# Recognition of an LD-carboxypeptidase surface by a helical minibinder

A surface that mixes hydrocarbon, exposed backbone and charge asks a partner to cover the nonpolar patches without stranding polar groups away from water. The site on this target, an LD-carboxypeptidase C-terminal domain-containing protein from Bacillota, posed that problem: its strands and helices formed a largely hydrophobic floor, bordered by acidic loops.

Target sequence: MQRNTYKHEGYEVLQGNGIVKGHLIGGCIEVLEMLKGTEAWPEKEQWKNSILFFETSEDTPDPIYLEYWLRNYGSQGILNLINGIIIGKPYDNKYYEEYKKVILKIVRDELGFKDLPIMYNMNFGHTAPMITIPYGCVAEIDCDKAMFRILESGVI

Starting minibinder, 91 residues: SKKLRETVMVFTLASQLYYYARRKFREGEFSRDDFVKYAYRRARKYFPNLKGVDEEKIRKIAEKYGAKTKPEAQAAITAIIEAVARALKAQ

Backbone model:
């Protein structure tokens, strides 16, 4: 049985209410920065009605860089198109509170996305392969119950 | 959609190559040859019908960037991912 691998407590809802769904788009945020402007970058239509997921790498980037990167998602208009954000737990919990503060400072306070669902402390990412998130998958964020699930088929 | 699934898989591939390289550098075990083999194997797993990106093309990209230090490997990853994305669009 793989109970320990899939059980997680303490998903943290930073903002938002109700239930939202969307196709998962994302990855390691430093890697996504390297892909901006390349042919691999998603077109605007592909961001529409998605859930952005990301995690910071094992390099534990200074929180100021996360500020710059989130501002850029705002400048591209991506934050206007997505239905929610989920953020993986930082490596070794380094900068846990600082990253949380940056996310709210930029997304909510500076850019004005006060109702966009944001869930933090997610159990995906940095040493575990991102490959456990099935491609083409639709996910659901339940802000009221602090729950997240990946829908089996990706069909809505 | 097929295009959305391909986008997600390209991002997944990029993240896997990045984490593989970082782990190998941290362990003092990074080898460009092993990295090329790993990158090709993962690309085939996600895109079994992909044409135009074989192991030799991945090797040439890695050699172009040197891919012996972390920054060089990161540059190689970006170029490999661009090649995969371009090949998918050509199909």
């Amino acid at each position: 049985m793989q109970r320990n691998t899939y059980k997680h407590e303490g998903y943290e809802v930073l903002q938002g209410n109700g239930i939202v769904k969307g196709h998962l788009i994302g990855g390691c945020i430093e890697v996504l920065e390297m892909l901006k402007g390349t042919e691999a970058w998603p077109e605007k239509e592909q961001w529409k009605n998605s859930i952005l997921f990301f995690e910071t790498s094992e390099d534990t980037p200074d929180p100021i860089y996360l500020e710059y990167w989130l501002r850029n998602y705002g400048s591209q208009g991506i934050l206007n198109l997505i239905n929610g954000i989920i953020i993986g737990k930082p490596y070794d919990n380094k900068y846990y509170e600082e990253y949380k503060k940056v996310i709210l400072k930029i997304v909510r306070d500076e850019l004005g996305f006060k109702d966009l669902p944001i869930m933090y402390n997610m159990n995906f990412g940095h040493t575990a392969p991102m490959i456990t998130i099935p491609y083409g998958c639709v996910a659901e964020i339940d802000c009221d119950k602090a729950m997240f699930r990946i829908l089996e088929s990706g069909v809505i | 959609s097929k295009k959305l699934r391909e986008t997600v898989m390209v991002f997944t591939l990029a993240s896997q190559l990045y984490y593989y390289a970082r782990r190998k550098f941290r362990e003092g075990e990074f080898s460009r040859d092993d990295f090329v083999k790993y990158a090709y194997r993962r690309a085939r797993k996600y895109f079994p019908n992909l044409k135009g990106v074989d192991e030799e093309k991945i090797r040439k990209i890695a050699e172009k960037y040197g891919a012996k230090t972390k920054p060089e490997a990161q540059a190689a990853i970006t170029a490999i991912i661009e090649a995969v994305a371009r090949a998918l669009k050509a199909q």

The binder laid helix 1 across the site, while helix 4 covered the edge from target M34 to A40. All structures and outcomes described here were computed, and none was confirmed by experiment. Each mutant was made from the running best, initially the starting design, and compared with it.

## The hydrophobic floor and the helix 4 flank

The mutant with F to Y at position 11 lost predicted affinity. Binder F11, on helix 1, had nestled among target I25, G26, L32, L35, W41 and P42. Tyrosine kept most of these neighbors, left G26 and formed a hydrogen bond to the backbone of target A40. That bond apparently did not repay the cost of fitting a hydroxyl into such nonpolar surroundings.

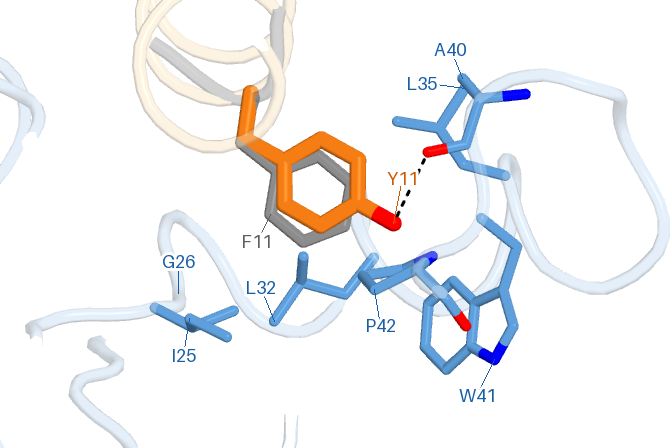
F to Y at position 11, with the old side chain in gray, the new one in orange and target residues, including L32, L35, A40 and W41, in blue. Each close-up shows one of several predicted models, with close polar atoms joined by dashes; the text goes by what most predictions agree on, which may be fewer bonds.

For T to L at position 78, the computed effect on binding was neutral. On helix 4, binder T78 had only grazed target M34 and T38. Leucine settled against M34, but this added nonpolar contact brought no clear benefit, and threonine was retained.

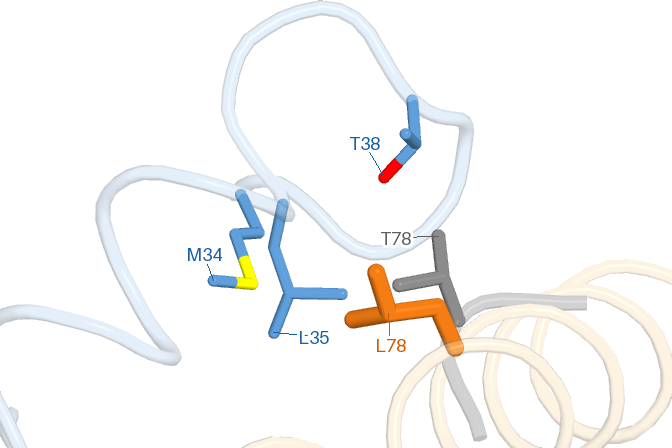
T to L at position 78, beside target M34, L35 and T38.

A mutant combining F to Y at position 11 with K to Q at position 70 was built from the running best and was predicted to be the weaker binder. The tyrosine again bonded to the backbone of target A40, this time losing touch with both I25 and G26. Binder position 70, on helix 4, only brushed target D59 with either side chain. Since the tyrosine had been unfavorable alone, it was the likelier cause.

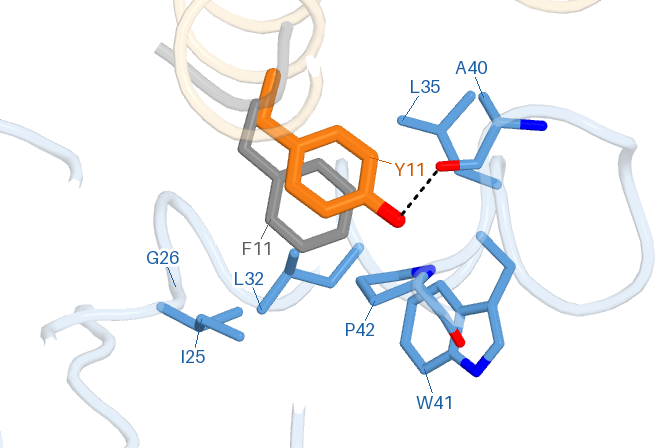
F to Y at position 11 in the double mutant, among target I25, G26, L32, L35 and A40.

Put simply, I to F at position 81 made the modelled binder hold the target less tightly. Both side chains rested on target L35, but farther along helix 4, binder R86 lost its salt bridge to target E39, and binder K89 its hydrogen bond to that residue's backbone. The bulkier ring may have nudged the helix away from the loop, a cost that new contacts elsewhere did not seem to offset.

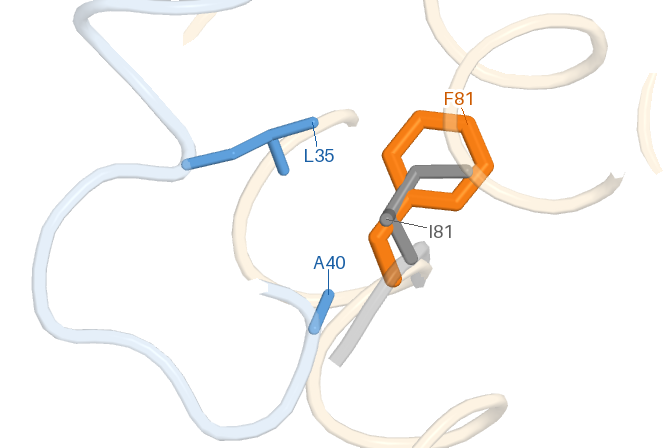
I to F at position 81, near target L35 and A40.

## The acidic loops and their neighbors

With R to K at position 26, predicted binding held. Binder R26, on helix 1, had formed a salt bridge with target E58, whereas lysine made only glancing contact with target E58 and Y91. The bridge seemed to be worth little, as is common for peripheral ion pairs that compete with water. Arginine stayed.

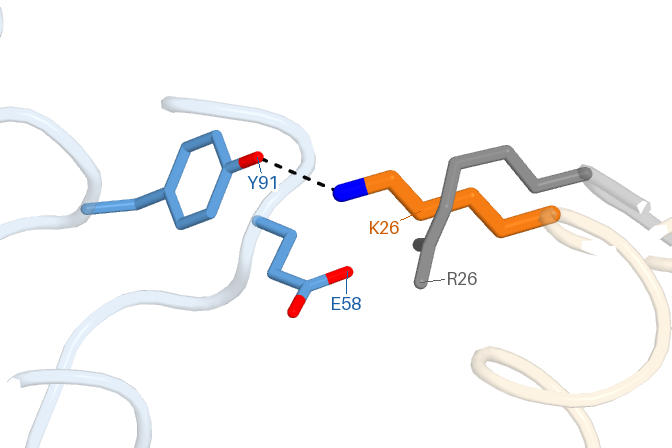
R to K at position 26, with target E58 and Y91.

A to G at position 85 weakened computed binding. The methyl group of binder A85 had fitted against target E39 and A40, and glycine kept no lasting contact there. Losing that close fit probably mattered, and the flexibility of glycine may also have loosened helix 4.

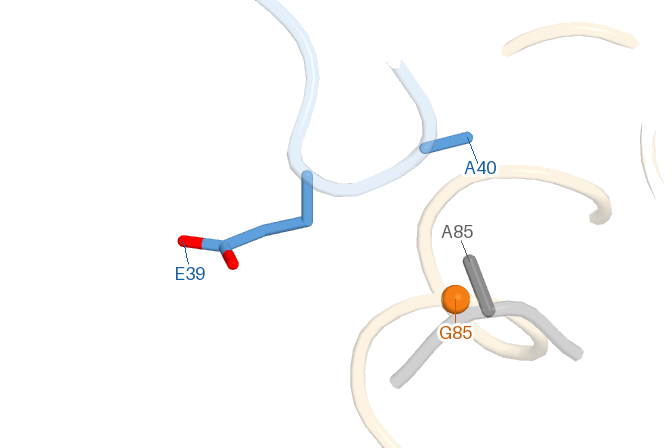
A to G at position 85, facing target E39 and A40.

The mutant with Y to Q at position 18 kept its predicted affinity. Binder Y18, on helix 1, had lain against target C28 and V31 and formed a hydrogen bond to target D59. Glutamine preserved the packing without the bond, suggesting that neither the ring nor that bond was essential in this setting. The mutation was not carried forward.

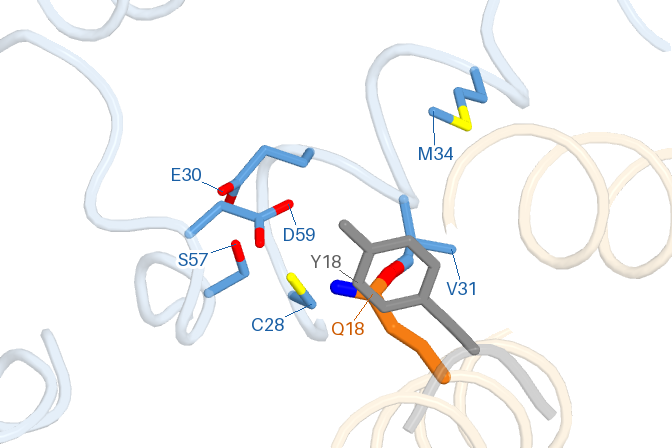
Y to Q at position 18, near target C28, V31 and D59.

T to Y at position 78 was computed to be unfavorable. Like leucine before it, tyrosine reached target M34, but now other helix 4 contacts gave way: binder Q74, E82 and R86 no longer leaned on target M34, T38 and E39, respectively. As leucine had been tolerated, the larger, rigid ring probably gained its place at its neighbors' expense. The starting design remained the running best.

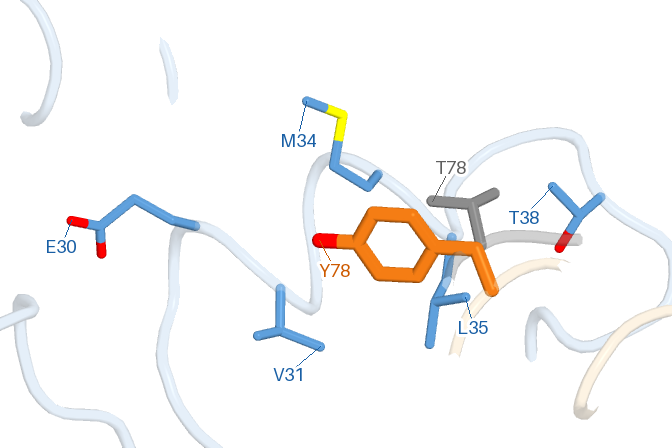
T to Y at position 78, beside target V31, M34, L35 and T38.

## The middle of helix 1

The mutant with S to D at position 15 was built next, and it was the stronger binder in the prediction. Binder S15 had formed a hydrogen bond to the backbone of target C28. Aspartate maintained that link and also pressed against target G27. A carboxylate is a good acceptor for a backbone amide, and glycine allows a close approach, which may explain why an acid suited this spot despite the acidic loops nearby. This mutant became the running best.

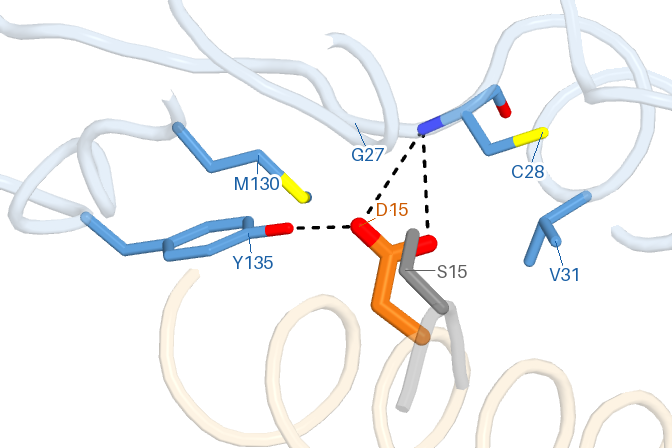
S to D at position 15, with target G27, C28 and V31.

In that background, Y to L at position 18 made the binder stick far less tightly, as modelled. Binder Y18 now spanned target V31 and M34, while leucine reached only V31, and neighboring binder Y19 lost contact with target C28. A branched, purely nonpolar side chain may have lacked the reach or polar tip that tyrosine and glutamine offered. Glutamine had been tested before D15 entered the binder, however, so the comparison was imperfect.

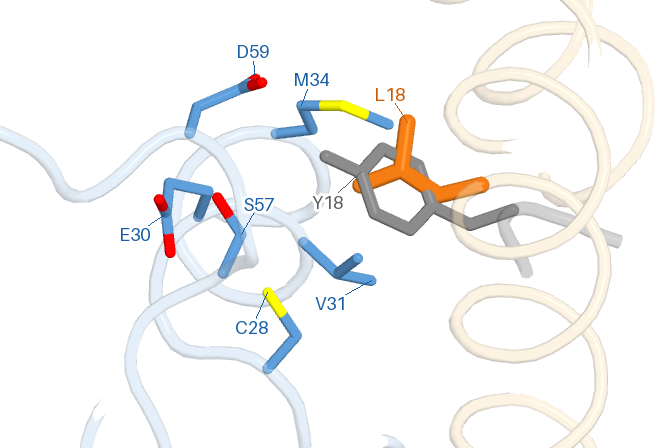
Y to L at position 18, near target C28, V31 and M34.

## The early turns of helix 1

In the case of T to H at position 7, expected binding stayed about level. Binder T7 had touched target P42 and Q46, with a hydrogen bond to Q46. Histidine kept both neighbors and bonded instead to the backbone of target A40. One polar interaction seemed to stand in for the other, and threonine was kept.

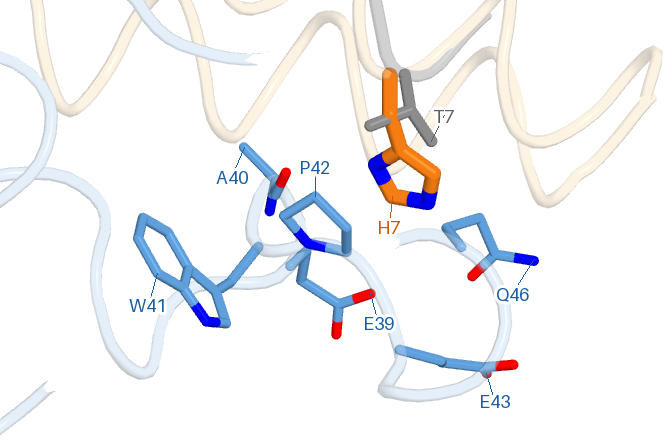
T to H at position 7, among target A40, P42 and Q46.

F to L at position 11 improved predicted binding. Of the broad cluster that had surrounded phenylalanine, leucine kept steady contact only with target L32, while binder L4 gained contact with target Q46. The contacts alone did not explain the gain. Taken with the tyrosine result, it hinted that a smaller, wholly nonpolar side chain sat more comfortably on this floor. L11 joined D15 in the running best.

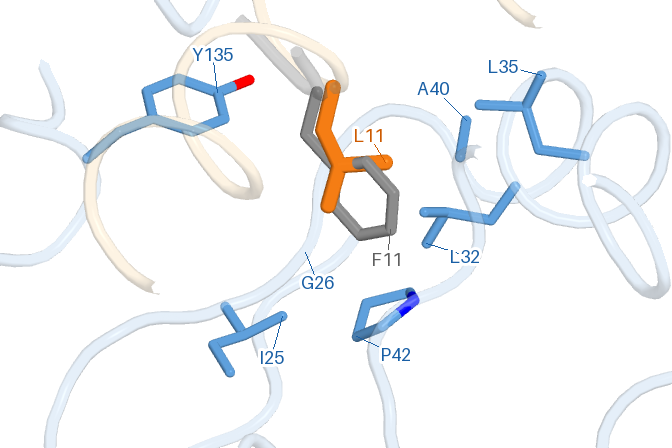
F to L at position 11, over target I25, L32, L35 and P42.

The mutant with T to W at position 7 lost a great deal of predicted affinity. Tryptophan spread beyond target P42 and Q46 onto E39 and A40, but gave up the hydrogen bond to Q46 and, unlike histidine, made no replacement. Binder V8 and Y19 also parted from target G136 and C28, respectively. The large indole may have covered polar groups without satisfying them and disturbed the seating of helix 1.

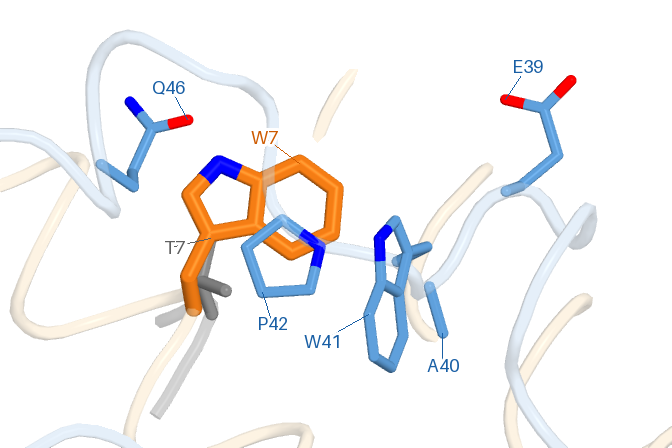
T to W at position 7, against target E39, A40, P42 and Q46.

V to M at position 8 together with E to D at position 82 was favorable in the computation. Binder V8 had touched target Y135 and G136, whereas the longer, flexible methionine reached I25 and F53 as well as Y135. On helix 4, aspartate kept glutamate's contact with target T38 and its hydrogen bond to the backbone of E39, though it no longer packed against E39. Binder Y46, on helix 2, also gained packing and a hydrogen bond with target Y135. Fuller coverage of the hydrophobic strands was a plausible reason, but neither mutation was tested alone. Both were carried forward.

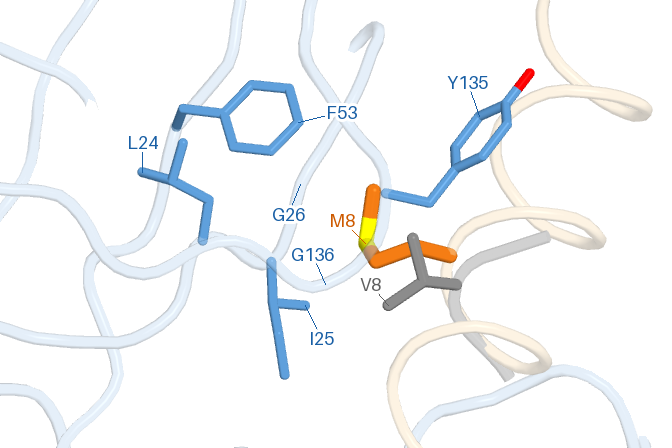
V to M at position 8 in the double mutant, with target I25, F53, Y135 and G136.

## The rim and the center along helix 1

The mutant with R to E at position 26, built from this running best, was predicted to be neither stronger nor weaker. The salt bridge to target E58 disappeared, and glutamate found no steady partner, although binder I77 and T78 gained contacts with target M34. As with lysine, the result suggested that this rim position contributed little, even with its charge reversed. Arginine was left in place.

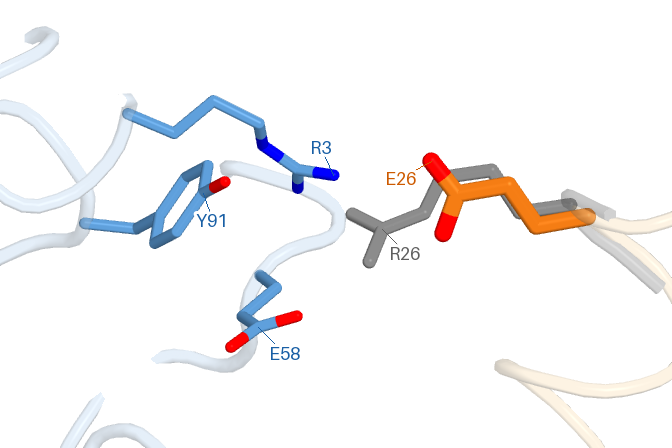
R to E at position 26, near target R3, E58 and Y91.

In plain terms, A to L at position 14 made the modelled binder grip the target far less tightly. Binder A14 had only skimmed target V31 and L35, and leucine bore directly on both. Meanwhile binder L4, M8 and M9 lost their contacts with target G136, F53 and Y135, respectively. The extra bulk probably acted as a wedge, shifting the early turns of helix 1.

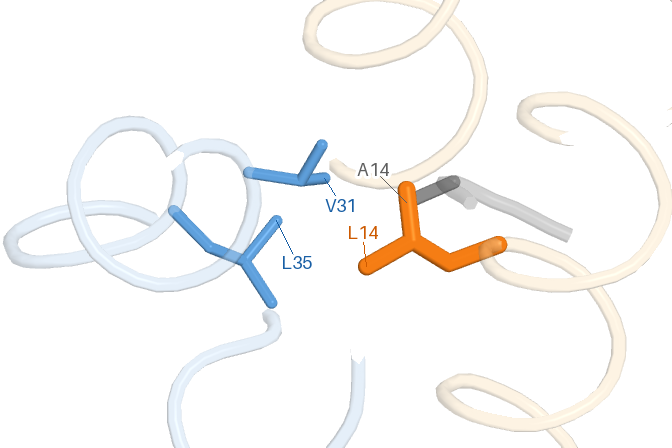
A to L at position 14, facing target V31 and L35.

## The assembled interface

The best design of the series carried V to M at position 8, F to L at position 11, S to D at position 15 and E to D at position 82. Its predicted binding was far better than that of the start, and its interface was modelled with confidence.

Final sequence: SKKLRETMMVLTLADQLYYYARRKFREGEFSRDDFVKYAYRRARKYFPNLKGVDEEKIRKIAEKYGAKTKPEAQAAITAIIDAVARALKAQ

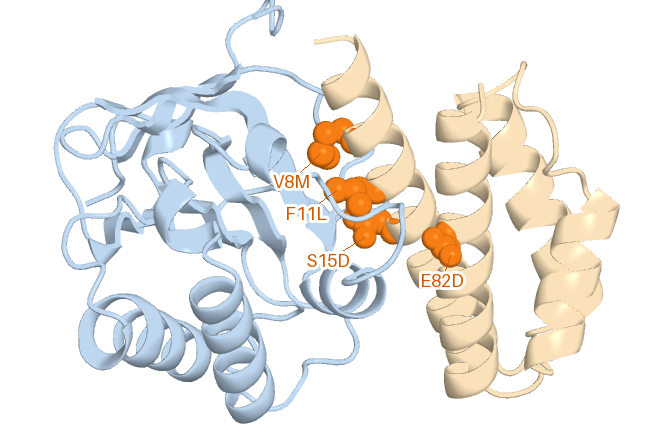
The whole final complex, with the target in pale blue, the binder in pale orange and the side chains that differ from the start as orange spheres.

The predictions favored a closely seated helix 1. It carried leucine at position 11 against target L32, aspartate at 15 against the backbone of target G27 and C28, and a modestly sized hydrogen-bonding residue at 7. Position 18 suited tyrosine, with glutamine tolerated in the starting background. Methionine at 8, reaching target I25, F53 and Y135, was favored in combination with aspartate at 82. On helix 4, binder I81 and A85 fitted target L35 and the E39 to A40 loop, while the charge at binder position 26, on helix 1, mattered little.

The predictions disfavored added bulk in the form of tryptophan at binder position 7, tyrosine at 11 or 78, leucine at 14 and phenylalanine at 81. They also disfavored trimming position 18 to leucine or 85 to glycine. On this surface, a new local contact appeared to be worth little when it unsettled the rest of the helix.